Variants of a minibinder against ribonuclease VapC

The target, VapC from a TACK group archaeon: MRVIDSSALVKYFSRESGWEEVERIMLEGVVTLDLAVKELANALRKKVSENEMSFEIAARIIRDVVEGKPFPVEPQEPYLAEAFEMALRNDMTVYDALFVAMAKRKGLELVTCDEKQAKAARREGVKAVLLG

The starting binder, 84 residues long: SALLAEMRRLVERIQELKAERRRKQALFDAGDEEAETEIEEIQVKIIVLVIKLYMFMRQLKAMGGGPSPDVDALLAFLKRILNQ

Predicted structure:
């Protein structure tokens, strides 16, 4: 079981290079924050606006993730105070720190495609799986 | 059990979607370009259901508390179907 962040979810559902590695990790089990689903939706909105993905496909992904509930999604509120402090000491956004805080509290690895995110997680004692 | 019944329904739905995807693929190969979007939508439905089925398989294994040949046989069967 691992915490997956928004960057990895976007890589998977957008079929970006390396998405097969994310699929394997998702089948092994992931948990995430409600924020990740919102950030996925915003990333897909941008892809549609830039003609990188059709509206129909983006709308399908969002609907099926929300309604299908293929993995546990938790509210961010329990992690927010810790994430705020973490964001300050690592010079990162609270949005990014929320995933590190979740992984730290659960004793789980963090899966991310963002090198800065992986480095911040490691500074906080969280094992990070960095994907391409 | 209720979990097994839900998993059976997911497998049946995934098989139906794979059959539909094969039919749409044949149409696309024959020149029906509109089938491309339909194939991609079906693929999204399949992957979301597959990820959910794997979640249920982990729950089922955790509930067993130890080795269970019947559960292991079912999980192996389901994995074979998913890889077809």
């Amino acid at each position: 079981m691992r915490v997956i962040d928004s960057s990895a979810l976007v890589k998977y559902f957008s079929r970006e290079s390396g998405w097969e590695e994310v699929e394997r990790i998702m089948l092994e089990g992931v948990v995430t924050l409600d924020l990740a689903v919102k950030e996925l939706a915003n990333a897909l909105r941008k892809k549609v606006s830039e003609n990188e993905m059709s509206f129909e496909i983006a709308a399908r992904i969002i609907r099926d993730v929300v309604e299908g509930k293929p993995f546990p999604v938790e509210p961010q509120e329990p992690y927010l105070a810790e994430a705020f402090e973490m964001a300050l000491r690592n010079d990162m956004t609270v949005y990014d720190a929320l995933f590190v805080a979740m992984a730290k509290r659960k004793g789980l690895e963090l899966v991310t495609c963002d090198e800065k995110q992986a480095k911040a997680a490691r500074r906080e004692g969280v094992k990070a799986v960095l994907l391409g | 059990s209720a979990l097994l019944a839900e998993m059976r329904r997911l497998v049946e739905r995934i098989q139906e979607l794979k059959a539909e995807r094969r039919r749409k693929q044949a149409l696309f190969d024959a020149g029906d370009e509109e089938a491309e979007t339909e194939i991609e939508e079906i693929q999204v439905k399949i992957i979301v259901l597959v990820i959910k089925l794997y979640m249920f398989m982990r729950q089922l294994k955790a509930m067993g508390g130890g080795p269970s040949p019947d559960v292991d046989a079912l999980l192996a069967f389901l994995k074979r179907i998913l890889n077809q």

The binder lays its second helix across a mostly helical face of the target. There, target residues Tyr12, Phe13, Met26, Leu27, Ile57, Ile61, Pro70 and Pro72 offer hydrophobic surface, alongside the charges of Arg15, Glu23, Arg60 and Asp64. Every structure and binding outcome here is computed, and nothing has been measured.

1. The first variant is E41F/V44L/I47Y. At the start, binder Glu41 rests on target Ile57 and Arg60, Val44 on Arg60, Ile61 and Asp64, and Ile47 on Tyr12 and Phe13. If you make these mutations, predicted binding falls sharply. The new side chains all find partners, Tyr47 reaching target Arg15, Trp19 and Glu23, but binder Thr37 and Glu40 lose theirs. Added bulk may displace the helix, though no single mutation can be blamed.

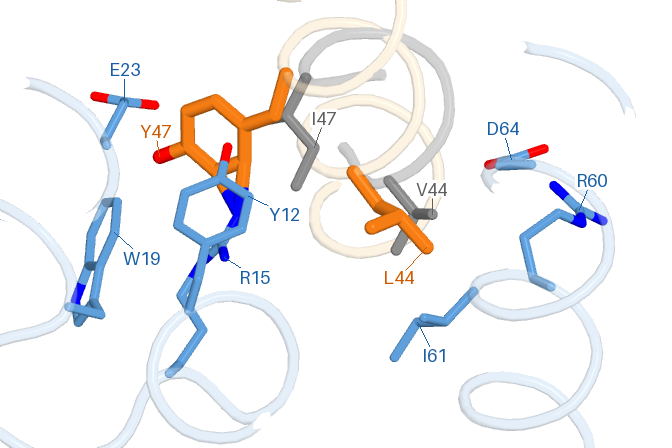
V44L and I47Y, with old side chains gray, new ones orange, and target residues including Tyr12, Arg15 and Ile61 blue. Each close-up shows one of several predicted models, with close polar atoms joined by dashes; the description keeps to bonds found in a majority of the models.

2. K45Q replaces a binder lysine that lies against target Arg60, another positive charge. Introduced into the binder, it gives a better predicted affinity, and this becomes the best design so far. Gln45 still touches Arg60, which now forms a salt bridge with binder Glu41. Removing the repulsion probably lets the arginine settle into that pairing.

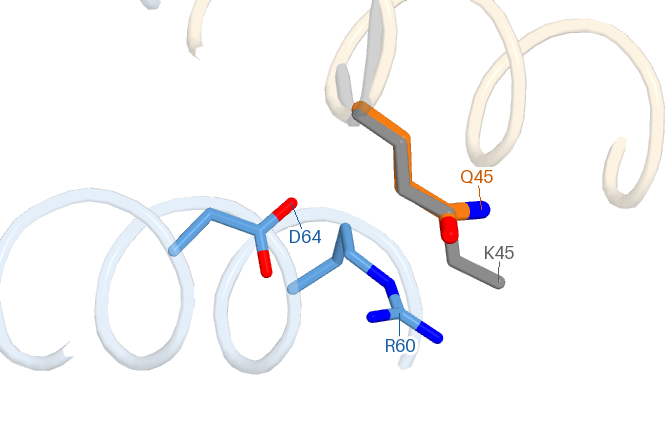
K45Q beside target Arg60 and Asp64.

3. V44F puts a ring where the binder's valine meets target Arg60 and Ile61. Binding-wise, the variant is predicted to be badly impaired. Phe44 reaches target Phe13, Arg15, Ile57 and Ile61, but the Arg60 salt bridge breaks and binder Ile51 leaves target Tyr12. The ring seems too large for the helix to seat as before.

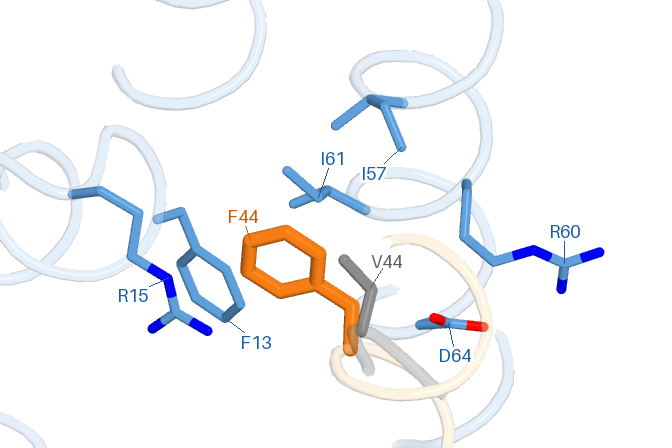
V44F among target Phe13, Arg15, Ile57 and Ile61.

4. V44S swaps the same valine for something small and polar. Our model suggests that this greatly hinders recognition of the target. Ser44 only grazes target Arg60, Ile61 and Asp64, and the salt bridge again disappears. Taken with phenylalanine, this points to a space that suits valine's size and nonpolar surface.

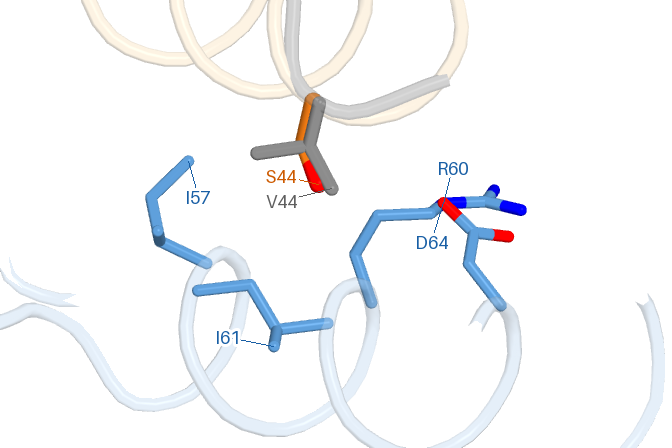
V44S with target Arg60, Ile61 and Asp64.

5. V44Y/Q45D/I51M changes that valine, Gln45 beside target Arg60, and Ile51, which sits on target Tyr12, Met26 and Pro70. Make these together and computed binding drops steeply. Met51 keeps the same partners, and Tyr44 hydrogen-bonds to the backbone of target Phe13. Asp45 pairs with Arg60 but lies near the target's negative Asp64. That repulsion may contribute, although a ring at 44 is already costly alone.

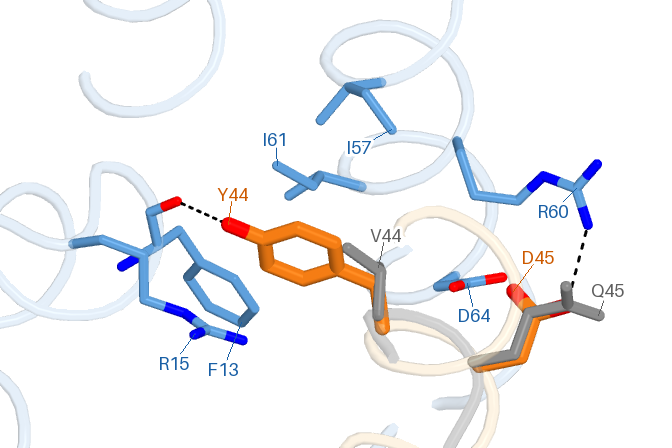
V44Y and Q45D with target Phe13, Arg60 and Asp64.

6. E41W/I51Y/K52G replaces the glutamate paired with target Arg60, the isoleucine over Met26, and a lysine that touches Pro70 and hydrogen-bonds to the Gly68 backbone. The expected affinity is severely compromised. The binder cannot be placed reliably, so the cause is uncertain; losing both polar links while adding large rings is a plausible one.

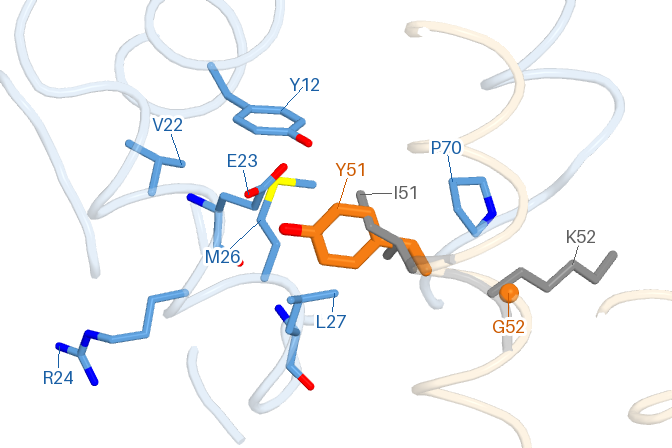
I51Y and K52G laid onto the earlier design's pose, near target Tyr12, Met26 and Pro70.

7. Q43H alters a binder glutamine that just brushes target Arg15. In terms of predicted binding, the variant is essentially unchanged, and it is not kept. His43 hydrogen-bonds to Arg15, and binder Glu40 gains a salt bridge to it. Such polar contacts may do little more than repay the cost of displacing water.

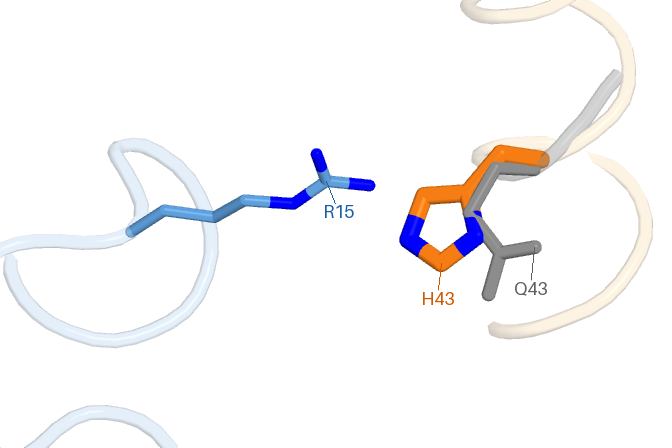
Q43H next to target Arg15.

8. E40W puts tryptophan where binder Glu40 leans on target Ile57. The modelling suggests that recognition suffers greatly, and no dependable bound arrangement emerges. Either the added bulk or the lost charge could be responsible.

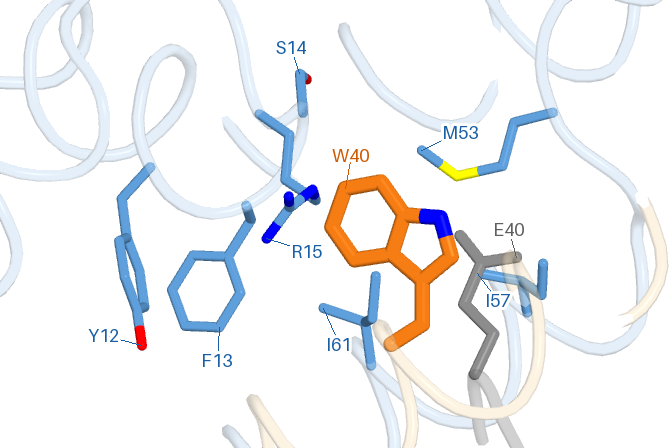
E40W with target Phe13, Arg15, Met53 and Ile57.

9. R58H changes the far end of the binder's contact surface, where arginine touches target Glu28 and hydrogen-bonds to the Leu27 backbone. If you make this mutation, predicted binding stays about where it is. His58 keeps both interactions and also bonds to the Glu28 backbone, so it appears to do the same job. Arg58 stays.

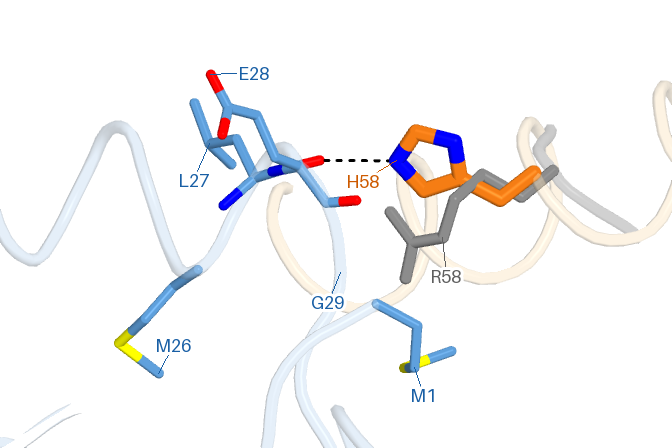
R58H beside target Leu27, Glu28 and Gly29.

10. V48A trims a binder valine lying against target Asp64 and Pro70. It gives a modelled affinity that is heavily compromised, with no trustworthy placement of the binder. Alanine probably leaves a gap in the middle of the interface.

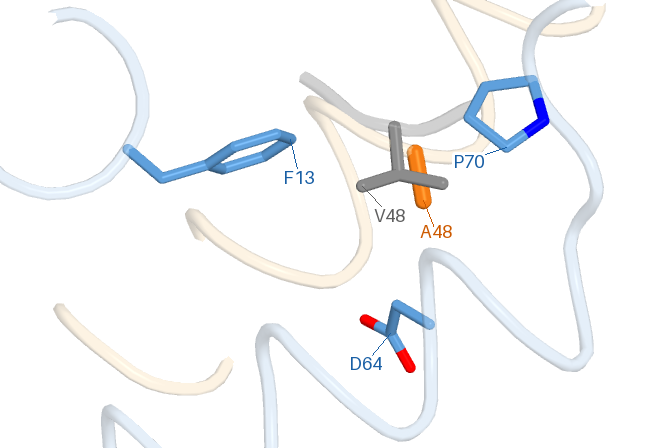
V48A laid onto the earlier design's pose, with target Phe13, Asp64 and Pro70.

11. E40L makes the binder's glutamate on target Ile57 hydrophobic at a similar size. Binding-wise, the prediction is far worse, and the binder's position is again uncertain. Bulk alone therefore cannot explain position 40. The acid may matter through attraction to target Arg15, as glimpsed in variant 7, but its contact with Ile57 does not account for the loss.

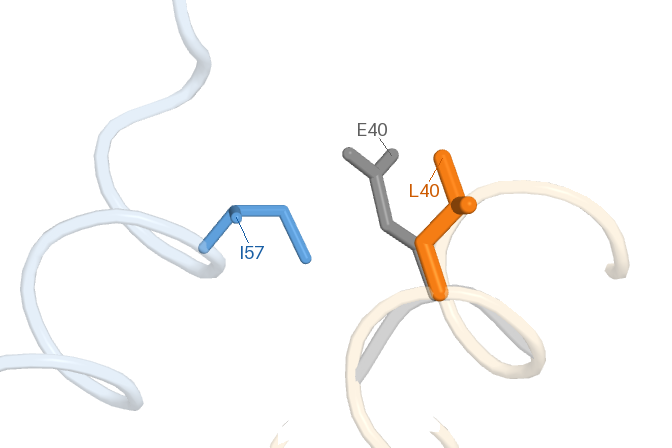
E40L laid onto the earlier design's pose, beside target Ile57.

12. I47D puts an acid in place of the binder isoleucine on target Tyr12 and Phe13. Our model suggests that it enhances recognition, and it joins K45Q in the best design so far. Asp47 gives up the aromatic contacts and forms a salt bridge with target Arg15, while binder Val48 picks up Phe13. These gains apparently outweigh the nearby negative charge of target Glu23.

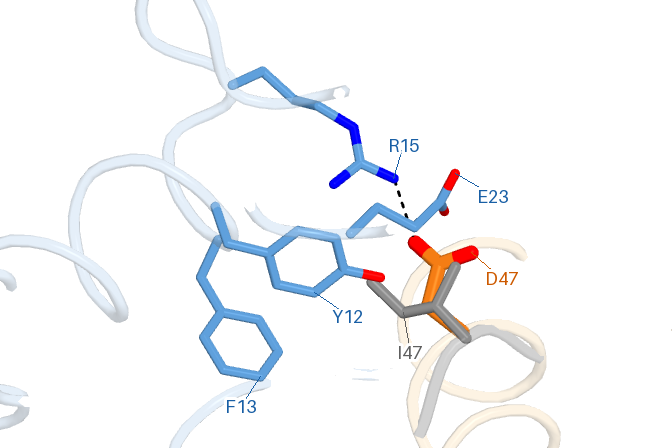
I47D among target Tyr12, Phe13, Arg15 and Glu23.

13. F77R lies in the binder's third helix, where the phenylalanine has no persistent contact with the target. Make this change and computed binding hardly moves. Arg77 does not engage the target either, which probably explains the indifference, and the variant is set aside.

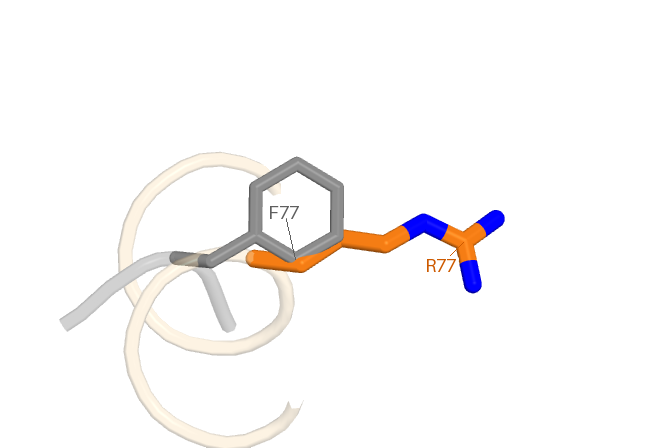
F77R, with no target residue close enough to draw.

14. K52I replaces the binder lysine that lies along target Gly68 and Pro70 and hydrogen-bonds to the Gly68 backbone. The resulting affinity is predicted to be weaker. Ile52 touches both residues but its side chain cannot donate the bond, and binder Met55 slips off target Phe71 and Pro72. The lysine probably helps hold this loop against the helix.

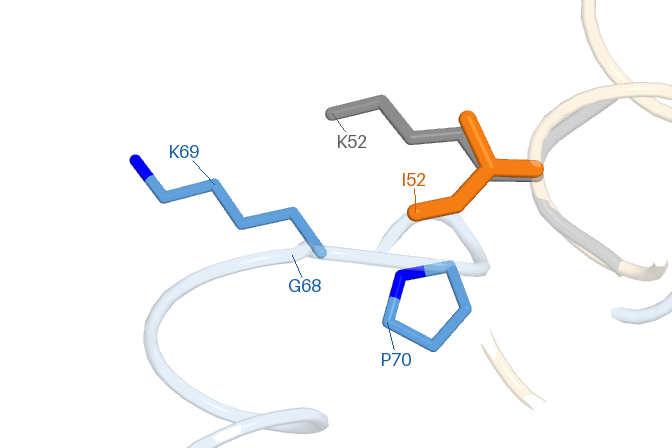
K52I against target Gly68, Lys69 and Pro70.

15. E41D/L60Y/F77R shortens the acid that touches target Ile57 and pairs with Arg60, and changes binder Leu60 and Phe77, neither in lasting contact with the target. Binding-wise, the variant is predicted to be improved, and all three mutations enter the best design so far. Asp41 keeps the salt bridge, binder Thr37 now meets Ile57, and Tyr60 and Arg77 stay off the interface. A shorter acid may let the helix sit closer. F77R alone has little effect, but the shares of the three here cannot be separated.

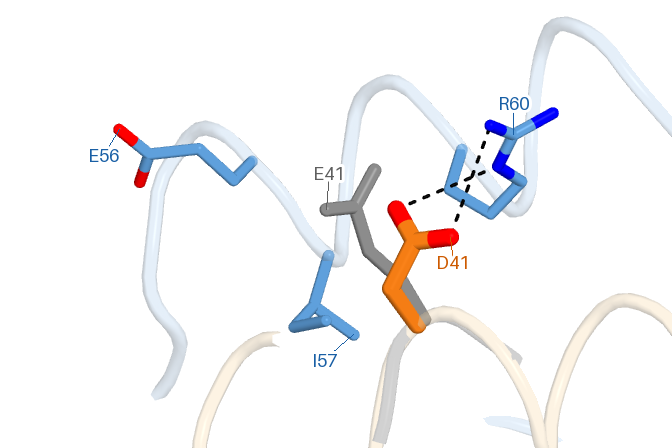
E41D with target Glu56, Ile57 and Arg60.

16. V48I slightly enlarges the binder valine, now on target Phe13, Asp64 and Pro70. The model suggests little effect on recognition, and valine is retained. Ile48 has the same partners, so there seems to be room for another carbon but no reward for it.

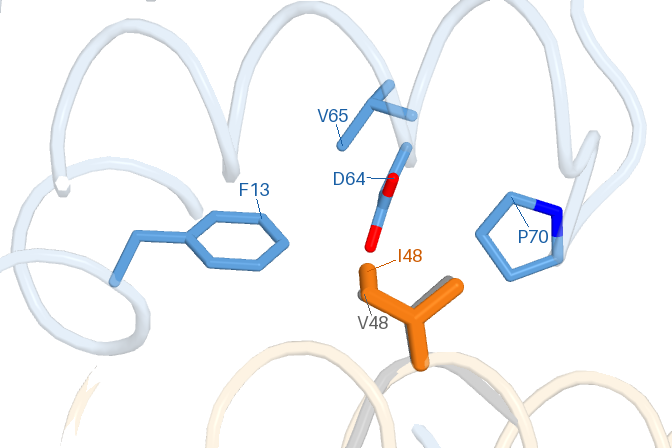
V48I among target Phe13, Asp64, Val65 and Pro70.

17. I51E places a charge where binder Ile51 covers target Tyr12, Met26 and Pro70. If you make this mutation, predicted binding goes down a long way. Glu51 loses Tyr12, and binder Lys52 and Met55 both come off Pro70. Burying a carboxylate in this hydrophobic patch is the likely cost.

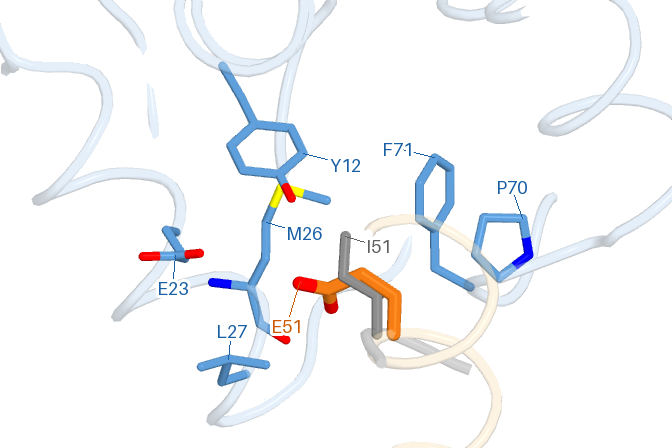
I51E with target Tyr12, Glu23, Met26 and Pro70.

The best design overall is variant 15, which carries E41D/K45Q/I47D/L60Y/F77R and is predicted to bind far better than the start, with a confidently modelled interface: SALLAEMRRLVERIQELKAERRRKQALFDAGDEEAETEIEDIQVQIDVLVIKLYMFMRQYKAMGGGPSPDVDALLARLKRILNQ

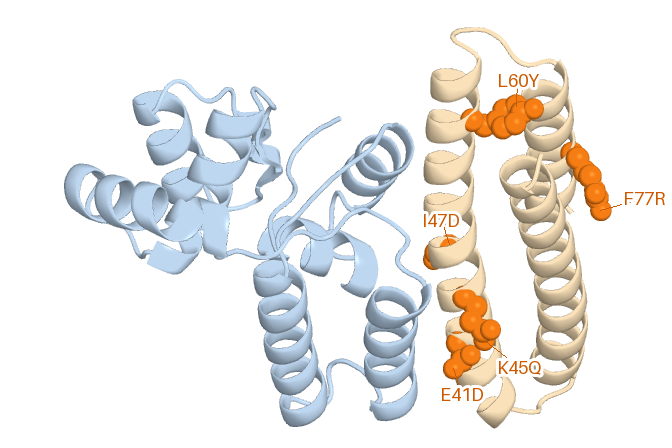
The final complex, with the target pale blue, the binder pale orange, and side chains that differ from the start as orange spheres.

Against this target, the predictions favor a helix with a closely fitted aliphatic core: valine at binder position 44 on target Arg60 and Ile61, valine or isoleucine at 48 on Phe13 and Pro70, and isoleucine at 51 on Tyr12 and Met26. Binder Tyr54 and Met55 extend this surface, though neither is varied.

Around the core they favor polar side chains matched to the target: an acid at 41 for Arg60, neutral glutamine at 45, aspartate at 47 for Arg15, and glutamate kept at 40. Lysine at 52 and either arginine or histidine at 58 supply hydrogen bonds to the target backbone. They disfavor rings or serine at 44, alanine at 48, an acid at 51, lysine at 45, and hydrophobic replacements at 40 or 52.